Student: The target is a tautomerase from Xanthomonadales, and its site mixes methionines and a phenylalanine with arginines, aspartates and exposed backbone. How can a nanobody cover the greasy parts while suiting the polar groups beside them?

Target sequence: MPFTRVAIPAGTPQMQKASIARAVHAAMVATIAIPEDDFFQLLSEYQPGDFHFDRSFLGHLRSDQMVVVQITLRRGRSDAMKRNLYENITLHLGRAADIRPEDVFIYLVENDFSDWSVGGGRMSMEIQMQAGSNVRAA

Starting nanobody: QVQLQESGGGLVEAGGSLRLSCLGSGLNFGNMAFGWFRQAPGKEREFVASIESGGGSTNYADSVKGRFTISRDNAKNTVYLQMSSLKPEDTAVYYCAGLDLEDRYVWGQGTQVTVSS

Modelled complex:
Amino acid sequence: MPFTRVAIPAGTPQMQKASIARAVHAAMVATIAIPEDDFFQLLSEYQPGDFHFDRSFLGHLRSDQMVVVQITLRRGRSDAMKRNLYENITLHLGRAADIRPEDVFIYLVENDFSDWSVGGGRMSMEIQMQAGSNVRAA
Amino acid sequence: QVQLQESGGGLVEAGGSLRLSCLGSGLNFGNMAFGWFRQAPGKEREFVASIESGGGSTNYADSVKGRFTISRDNAKNTVYLQMSSLKPEDTAVYYCAGLDLEDRYVWGQGTQVTVSS
């Protein structure tokens, strides 16, 4: 189950925020095989003075409209799946939210199954493994 | 389709040892986390031990810590539970379970472990 953080410029219209969130999630569903209702995103706004970045790193010319997408997910997806994820996030953001490809900054944080507690102070892996049969676990 | 099959159960005296095996068949065994669970007659299924896909992190129920060891051999598509210092209260059907990166679960059929006093 991934957890996504999306940092966007302060003053982004509410409708565009909603489009950004849906675009990122749709790209993840399409490329890394997560369930559609597995939707955990935290949007945050940054002020112009609070984000410092290289305007041309690796030849990408960035504007003040940078969108940063950080995805924390369990390790084991292939490089091919990751390439497809990056391409689809960028495409969906362009189509649904009018975000330039050069303004999309993506990085992954990979962890393990035991690194999650999504509620109750319980290790989520233990709950998920108990719930995976027709046994009444949730 | 991933399938799990447990083996190595049987009758053993208290203080004895057994090694359970869980053989997986299908895709992406190495990308799955695995666990052992047990169910005694008339009781709910309970967690025993788990191992992450990388093999580096293991977790144990308090009742088995120091006595049971989970391990995996991805080249053989197998998860193991080494049980030692067995007690009558360890008597149960032991199940292997897997969780893939897509949150899909798979369970084995179980193997009986009986510990006589």
């Amino acid at each position: 189950m991934p957890f996504t953080r999306v940092a966007i410029p302060a003053g982004t219209p509410q409708m565009q925020k909603a489009s950004i969130a849906r675009a990122v999630h749709a790209a993840m569903v399409a490329t890394i095989a997560i369930p559609e209702d597995d939707f955990f995103q935290l949007l945050s706004e940054y002020q112009p003075g609070d984000f410092h970045f290289d305007r041309s790193f690796l030849g990408h010319l960035r504007s003040d409209q940078m969108v940063v997408v950080q995805i924390t997910l369990r390790r084991g997806r292939s490089d091919a799946m990751k390439r497809n994820l990056y391409e689809n996030i960028t495409l969906h953001l362009g189509r649904a939210a009018d975000i330039r490809p050069e303004d999309v900054f993506i990085y992954l944080v990979e962890n393990d199954f035991s690194d999650w507690s999504v509620g109750g102070g319980r290790m989520s892996m233990e709950i998920q493994m108990q719930a995976g049969s027709n046994v009444r676990a949730a | 389709q991933v399938q799990l099959q447990e083996s190595g159960g049987g009758l053993v005296e208290a203080g004895g040892s057994l090694r359970l095996s869980c053989l997986g068949s299908g895709l992406n065994f190495g990308n799955m986390a695995f666990g052992w669970f047990r169910q005694a007659p008339g009781k709910e299924r309970e967690f025993v031990a788990s191992i992450e896909s990388g093999g580096g992190s293991t977790n144990y129920a308090d009742s088995v810590k120091g006595r049971f060891t989970i391990s995996r051999d991805n080249a053989k598509n197998t998860v193991y539970l080494q049980m030692s210092s067995l007690k009558p209260e360890d008597t149960a059907v032991y199940y292997c379970a897997g969780l893939d990166l897509e949150d899909r679960y798979v369970w084995g059929q179980g193997t009986q472990v009986t510990v006589s006093s």

Tutor: All structures and binding outcomes here come from predicted complexes and their scores, not from measurement. Numbering is sequential along each chain, with no antibody scheme. Each step starts from the best design so far, the parent sequence.

Student: The first replacement is D103E in CDR3. The aspartate forms a salt bridge with target R74 and a hydrogen bond with Q128, close to the like charge of D38. What happens?

Tutor: It is predicted to strengthen binding and joins the parent sequence. Glutamate keeps those contacts and adds a hydrogen bond to the backbone of target M1, probably thanks to its longer reach.

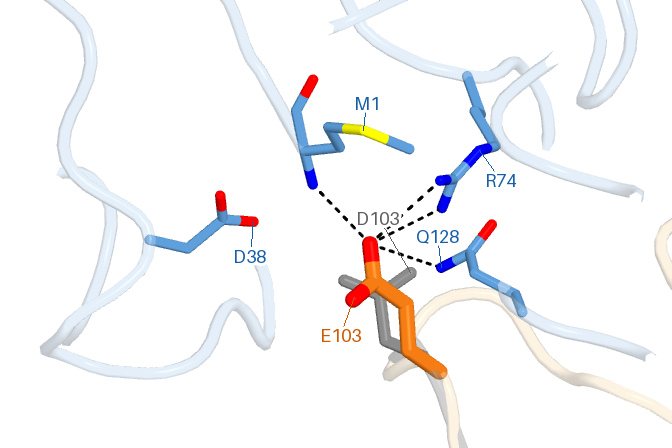
D103E with target M1, D38, R74 and Q128, showing the old side chain in gray, the new in orange and target residues in blue. Each close-up shows one of several predicted models, with close polar atoms joined by dashes; the discussion ignores those that don't recur across predictions.

Student: What about L101G/Y105L in CDR3? L101 rests against target G76, R77 and F113, while Y105 hydrogen-bonds to the backbone of target Q128, M129 and G132.

Tutor: The pair is inferior by the score, and no reliable pose emerges. Stripping away leucine's nonpolar surface may contribute, but the two effects cannot be separated.

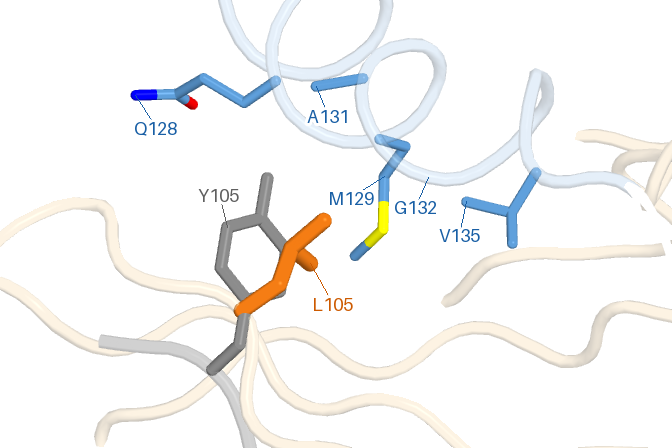
Y105L with target Q128, M129 and G132.

Student: And S53G/Y105F? S53 in CDR2 only grazes target D112 and F113, and Y105 lies against the target's helix.

Tutor: Predicted binding weakens greatly, and the nanobody's placement is uncertain. Two hydroxyls disappear and glycine may loosen CDR2, but neither replacement can be blamed alone.

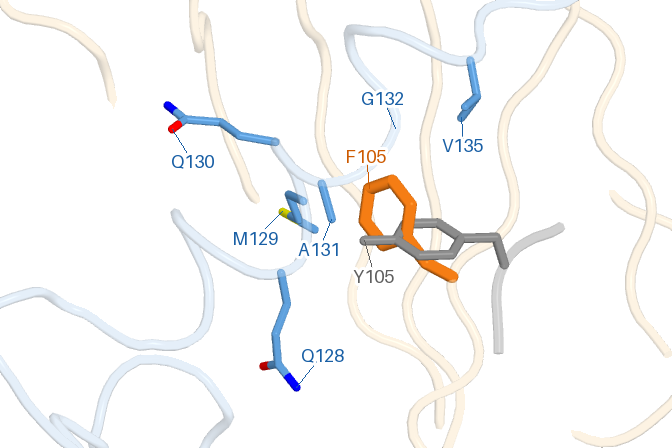
Y105F beside target Q128, M129 and G132.

Student: G55 in CDR2 has no steady contact with the target. How does G55T fare?

Tutor: It is far inferior by the score, with no dependable pose. The contacts do not explain why.

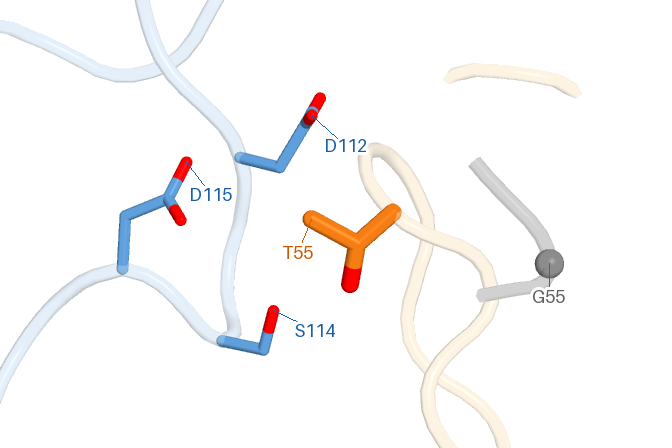
G55T laid onto the earlier design's pose, with target D112, S114 and D115.

Student: Nearby, S57 brushes target S114, M123 and M125. What does S57R do?

Tutor: It is predicted to weaken binding. The model settles on no clear arrangement, so a poor fit for the long, charged side chain is only a guess.

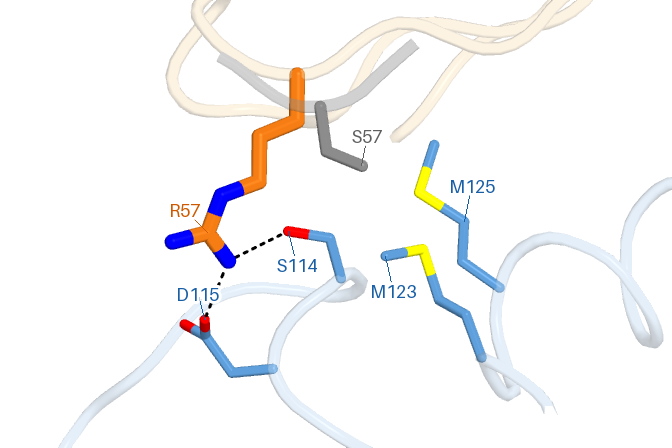
S57R with target S114, D115, M123 and M125.

Student: Next is G54I/Y105P. G54 in CDR2 has no stable partner, whereas Y105 has its backbone hydrogen bonds and covers target M129 and G132.

Tutor: This is superior by the score, and both replacements are carried forward. The pose shifts: I54 meets target R75, P105 sits on target M129, and binder E52 gains a hydrogen bond to the backbone of target F113. Added packing or a stiffer CDR3 could be responsible. In this pose, at least, the tyrosine's hydrogen bonds are dispensable.

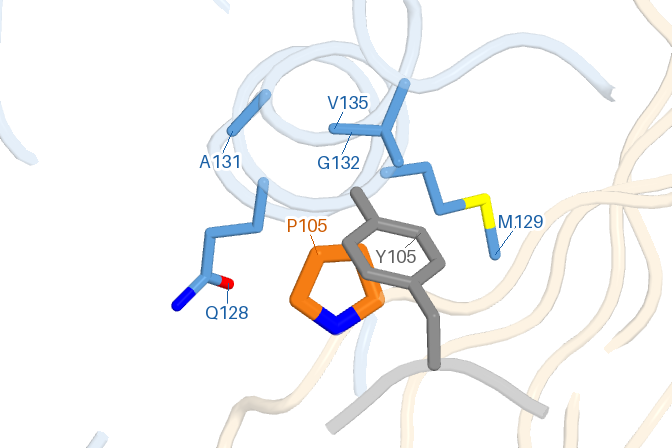
Y105P with target Q128, M129, A131 and G132.

Student: What of L99A/E103W in CDR3? L99 nestles among target F113, M125, Q128 and M129. E103 touches target P35 and hydrogen-bonds to Q128 and the M1 backbone.

Tutor: Binding is predicted to weaken sharply, and no trustworthy pose remains. Alanine may leave a cavity, and tryptophan cannot accept hydrogen bonds as a carboxylate does. Either could matter.

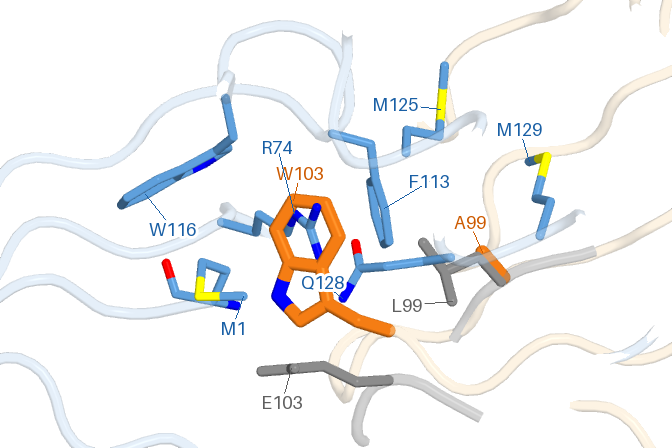
L99A/E103W laid onto the earlier design's pose, with target M1, F113, M125, Q128 and M129.

Student: E102 in CDR3 leans on the target's A33. What about E102F?

Tutor: By the score, it is far inferior. The ring still touches the same alanine, while binder E103 loses contact with target P35. Trading a charge for a ring with no new partner may be costly, though these small changes hardly explain so large a drop.

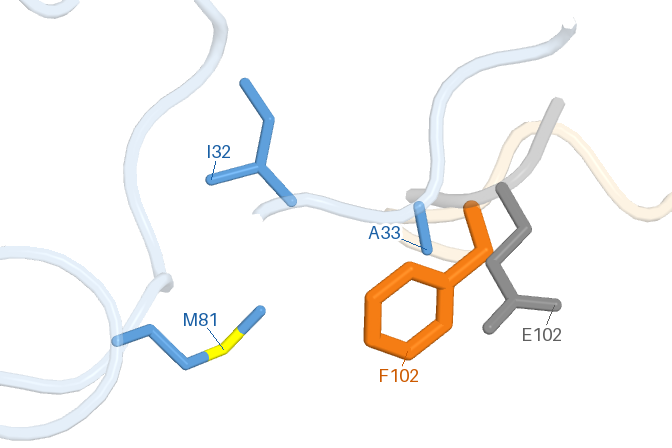
E102F with target I32, A33 and M81.

Student: G55T comes up again, now on the parent sequence containing I54 and P105. The glycine still lacks a steady contact.

Tutor: Here it is predicted to strengthen binding greatly, and it is kept. T55 only skims target R75 and D112, but binder I54 gains contact with target G76, binder E103 with target D38, and binder P105 with target A131. Threonine may favor a loop shape that suits the shifted pose. Its opposite result in step four suggests that its value depends on the surrounding sequence.

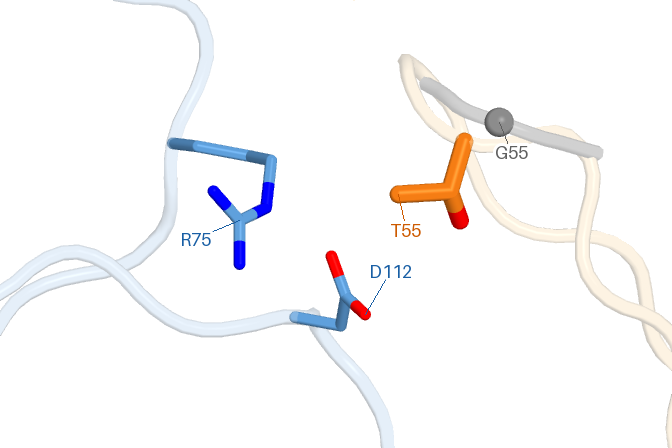
G55T with target R75 and D112.

Student: How about S57R/R104F? Neither binder residue consistently touches the target at this point.

Tutor: That combination is inferior by the score. R57 forms salt bridges with target D112 and D115 and a hydrogen bond with S114, while F104 finds no partner. Meanwhile, binder S53 loses its packing against target F113, and binder E103 against target D38. New salt bridges evidently do not guarantee a net gain.

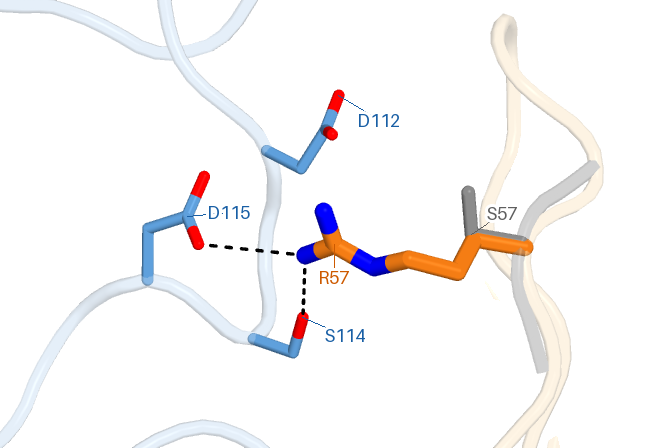
S57R with target D112, S114 and D115.

Student: L99Y changes only the leucine that sits among target F113, M125, Q128 and M129. What follows?

Tutor: A large predicted weakening of binding, with no well-defined pose. Tyrosine is probably too long or too polar for that largely nonpolar space.

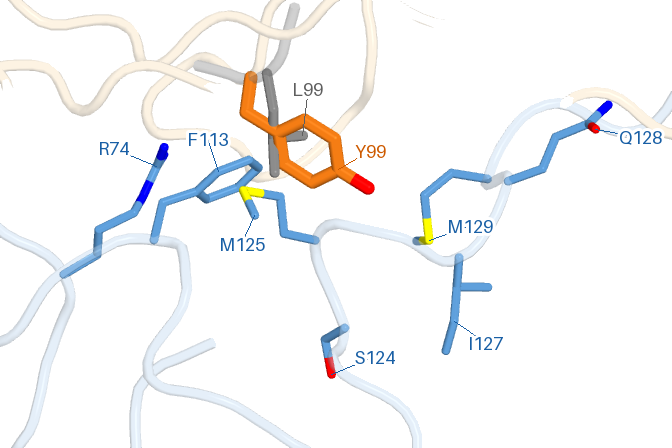
L99Y among target F113, M125, Q128 and M129.

Student: And S53Y/D100T? S53 rests on target F113, which D100 in CDR3 scarcely reaches.

Tutor: The variant is far inferior by the score. Y53 spreads over target R75, G76 and F113 and hydrogen-bonds to the G76 backbone, but binder I54 loses its contact with that glycine. T100 stays at the margin. The tyrosine may compete with its neighbor, or the aspartate may have supported CDR3.

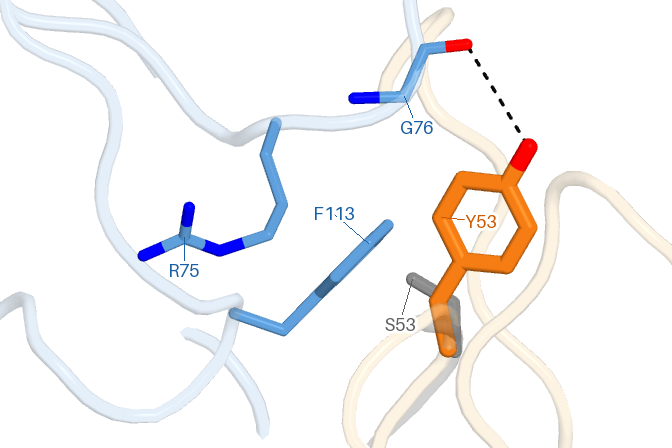
S53Y with target R75, G76 and F113.

Student: Then G98W/E103D in CDR3. G98 lightly touches target M129, and E103 contacts target M1, P35, D38 and Q128.

Tutor: Together they are predicted to weaken binding severely, leaving the placement unresolved. Tryptophan may crowd the helix, and aspartate gives up the reach that seems useful in the first step, but their shares are unknown.

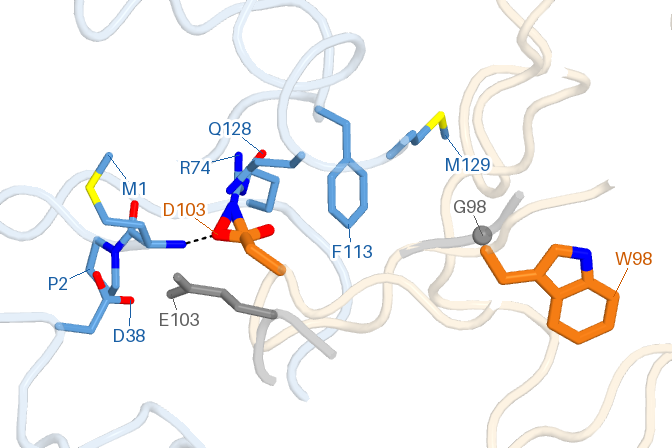
G98W/E103D with target M1, D38, Q128 and M129.

Student: What does R104F do alone, given that this CDR3 arginine has no lasting target contact?

Tutor: It is inferior by the score. Phenylalanine makes no steady contact either, so the interface offers no explanation. This does mean that the loss in step ten cannot simply be assigned to S57R.

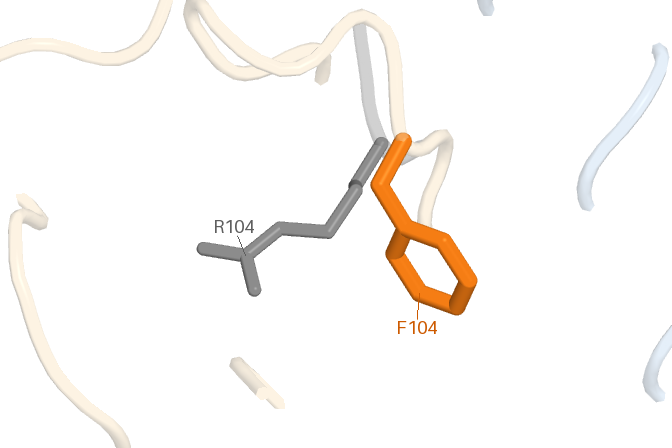
R104F, with no target residue close enough to be drawn.

Student: What about L99P, at the leucine lodged between target F113 and the helix carrying M129?

Tutor: Predicted binding is much weaker, and the model finds no convincing pose. Proline shortens the side chain and constrains the backbone. Together with the other replacements here, this suggests a space that suits leucine's size and shape.

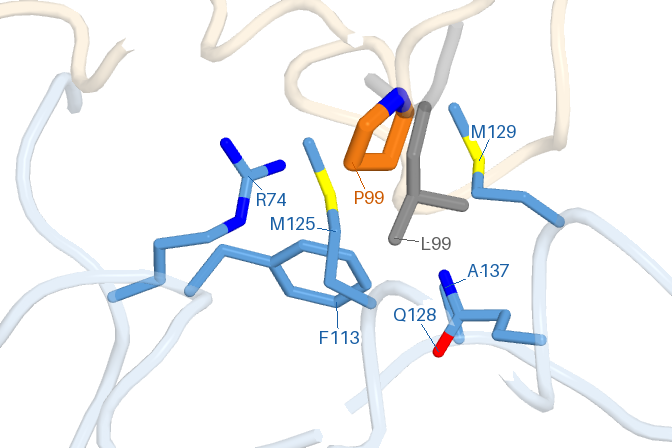
L99P with target F113, M125, Q128 and M129.

Student: I54 lies against target R75 and G76. How does I54W compare?

Tutor: It is far inferior by the score. Tryptophan touches target R75 and D112 but leaves G76. Although some contacts appear elsewhere, binder E52 loses its packing and backbone hydrogen bond with target F113, and binder P105 loses target A131. The larger ring probably disturbs how CDR2 sits.

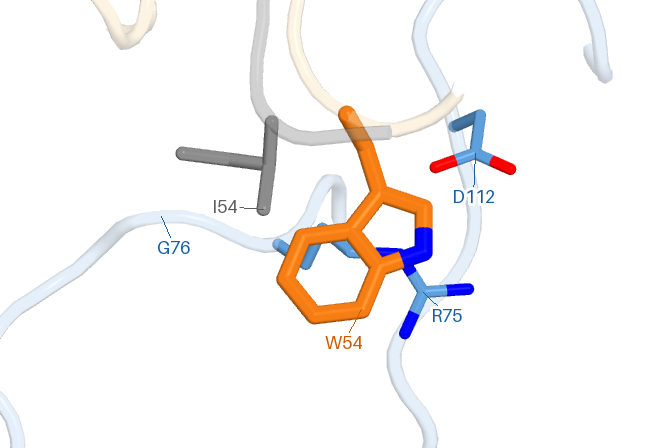
I54W with target R75, G76 and D112.

Student: And E52R? This CDR2 glutamate sits near the like charge of target D112, and hydrogen-bonds to the target's F113 and S114 backbone and the S114 side chain.

Tutor: The charge reversal is predicted to weaken binding greatly, with no reliable pose. Arginine could complement the aspartate, but its side chain donates hydrogen bonds where glutamate accepts them. That network likely outweighs the nearby repulsion.

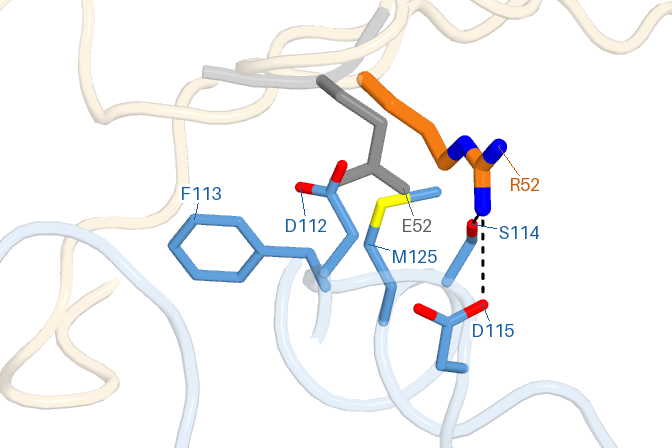
E52R with target D112, F113 and S114.

Student: Which design is best overall?

Tutor: The one from step nine, carrying G54I/G55T/D103E/Y105P. It is far superior to the start by the score, and its interface is predicted with confidence.

Final sequence: QVQLQESGGGLVEAGGSLRLSCLGSGLNFGNMAFGWFRQAPGKEREFVASIESITGSTNYADSVKGRFTISRDNAKNTVYLQMSSLKPEDTAVYYCAGLDLEERPVWGQGTQVTVSS

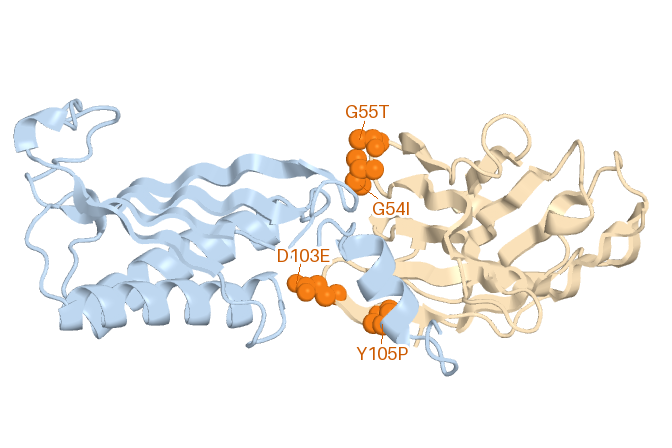
The whole final complex, with the target pale blue, the binder pale orange and the side chains that differ from the start as orange spheres.

Student: So what does this target want from a binder?

Tutor: The predictions favor closely fitted nonpolar cover for target F113 and the helix around M129. Binder L99 spans the two, L101 covers the phenylalanine and the target's G76 loop, and binder P105, F37 and W107 line the helix.

Around that core, they favor hydrogen-bond acceptors with enough reach, even near target aspartates: binder E52 for target F113 and S114, and binder E103 for target M1 and Q128. In CDR2 they favor the branched side chains of I54 and T55, though threonine's benefit appears only with I54 and P105 already present.

They disfavor replacing binder L99, reversing the charge at 52, and putting aromatic rings at 54, 102 or 104. Extra contacts alone do not ensure stronger predicted binding, so each replacement needs judging in its own parent sequence.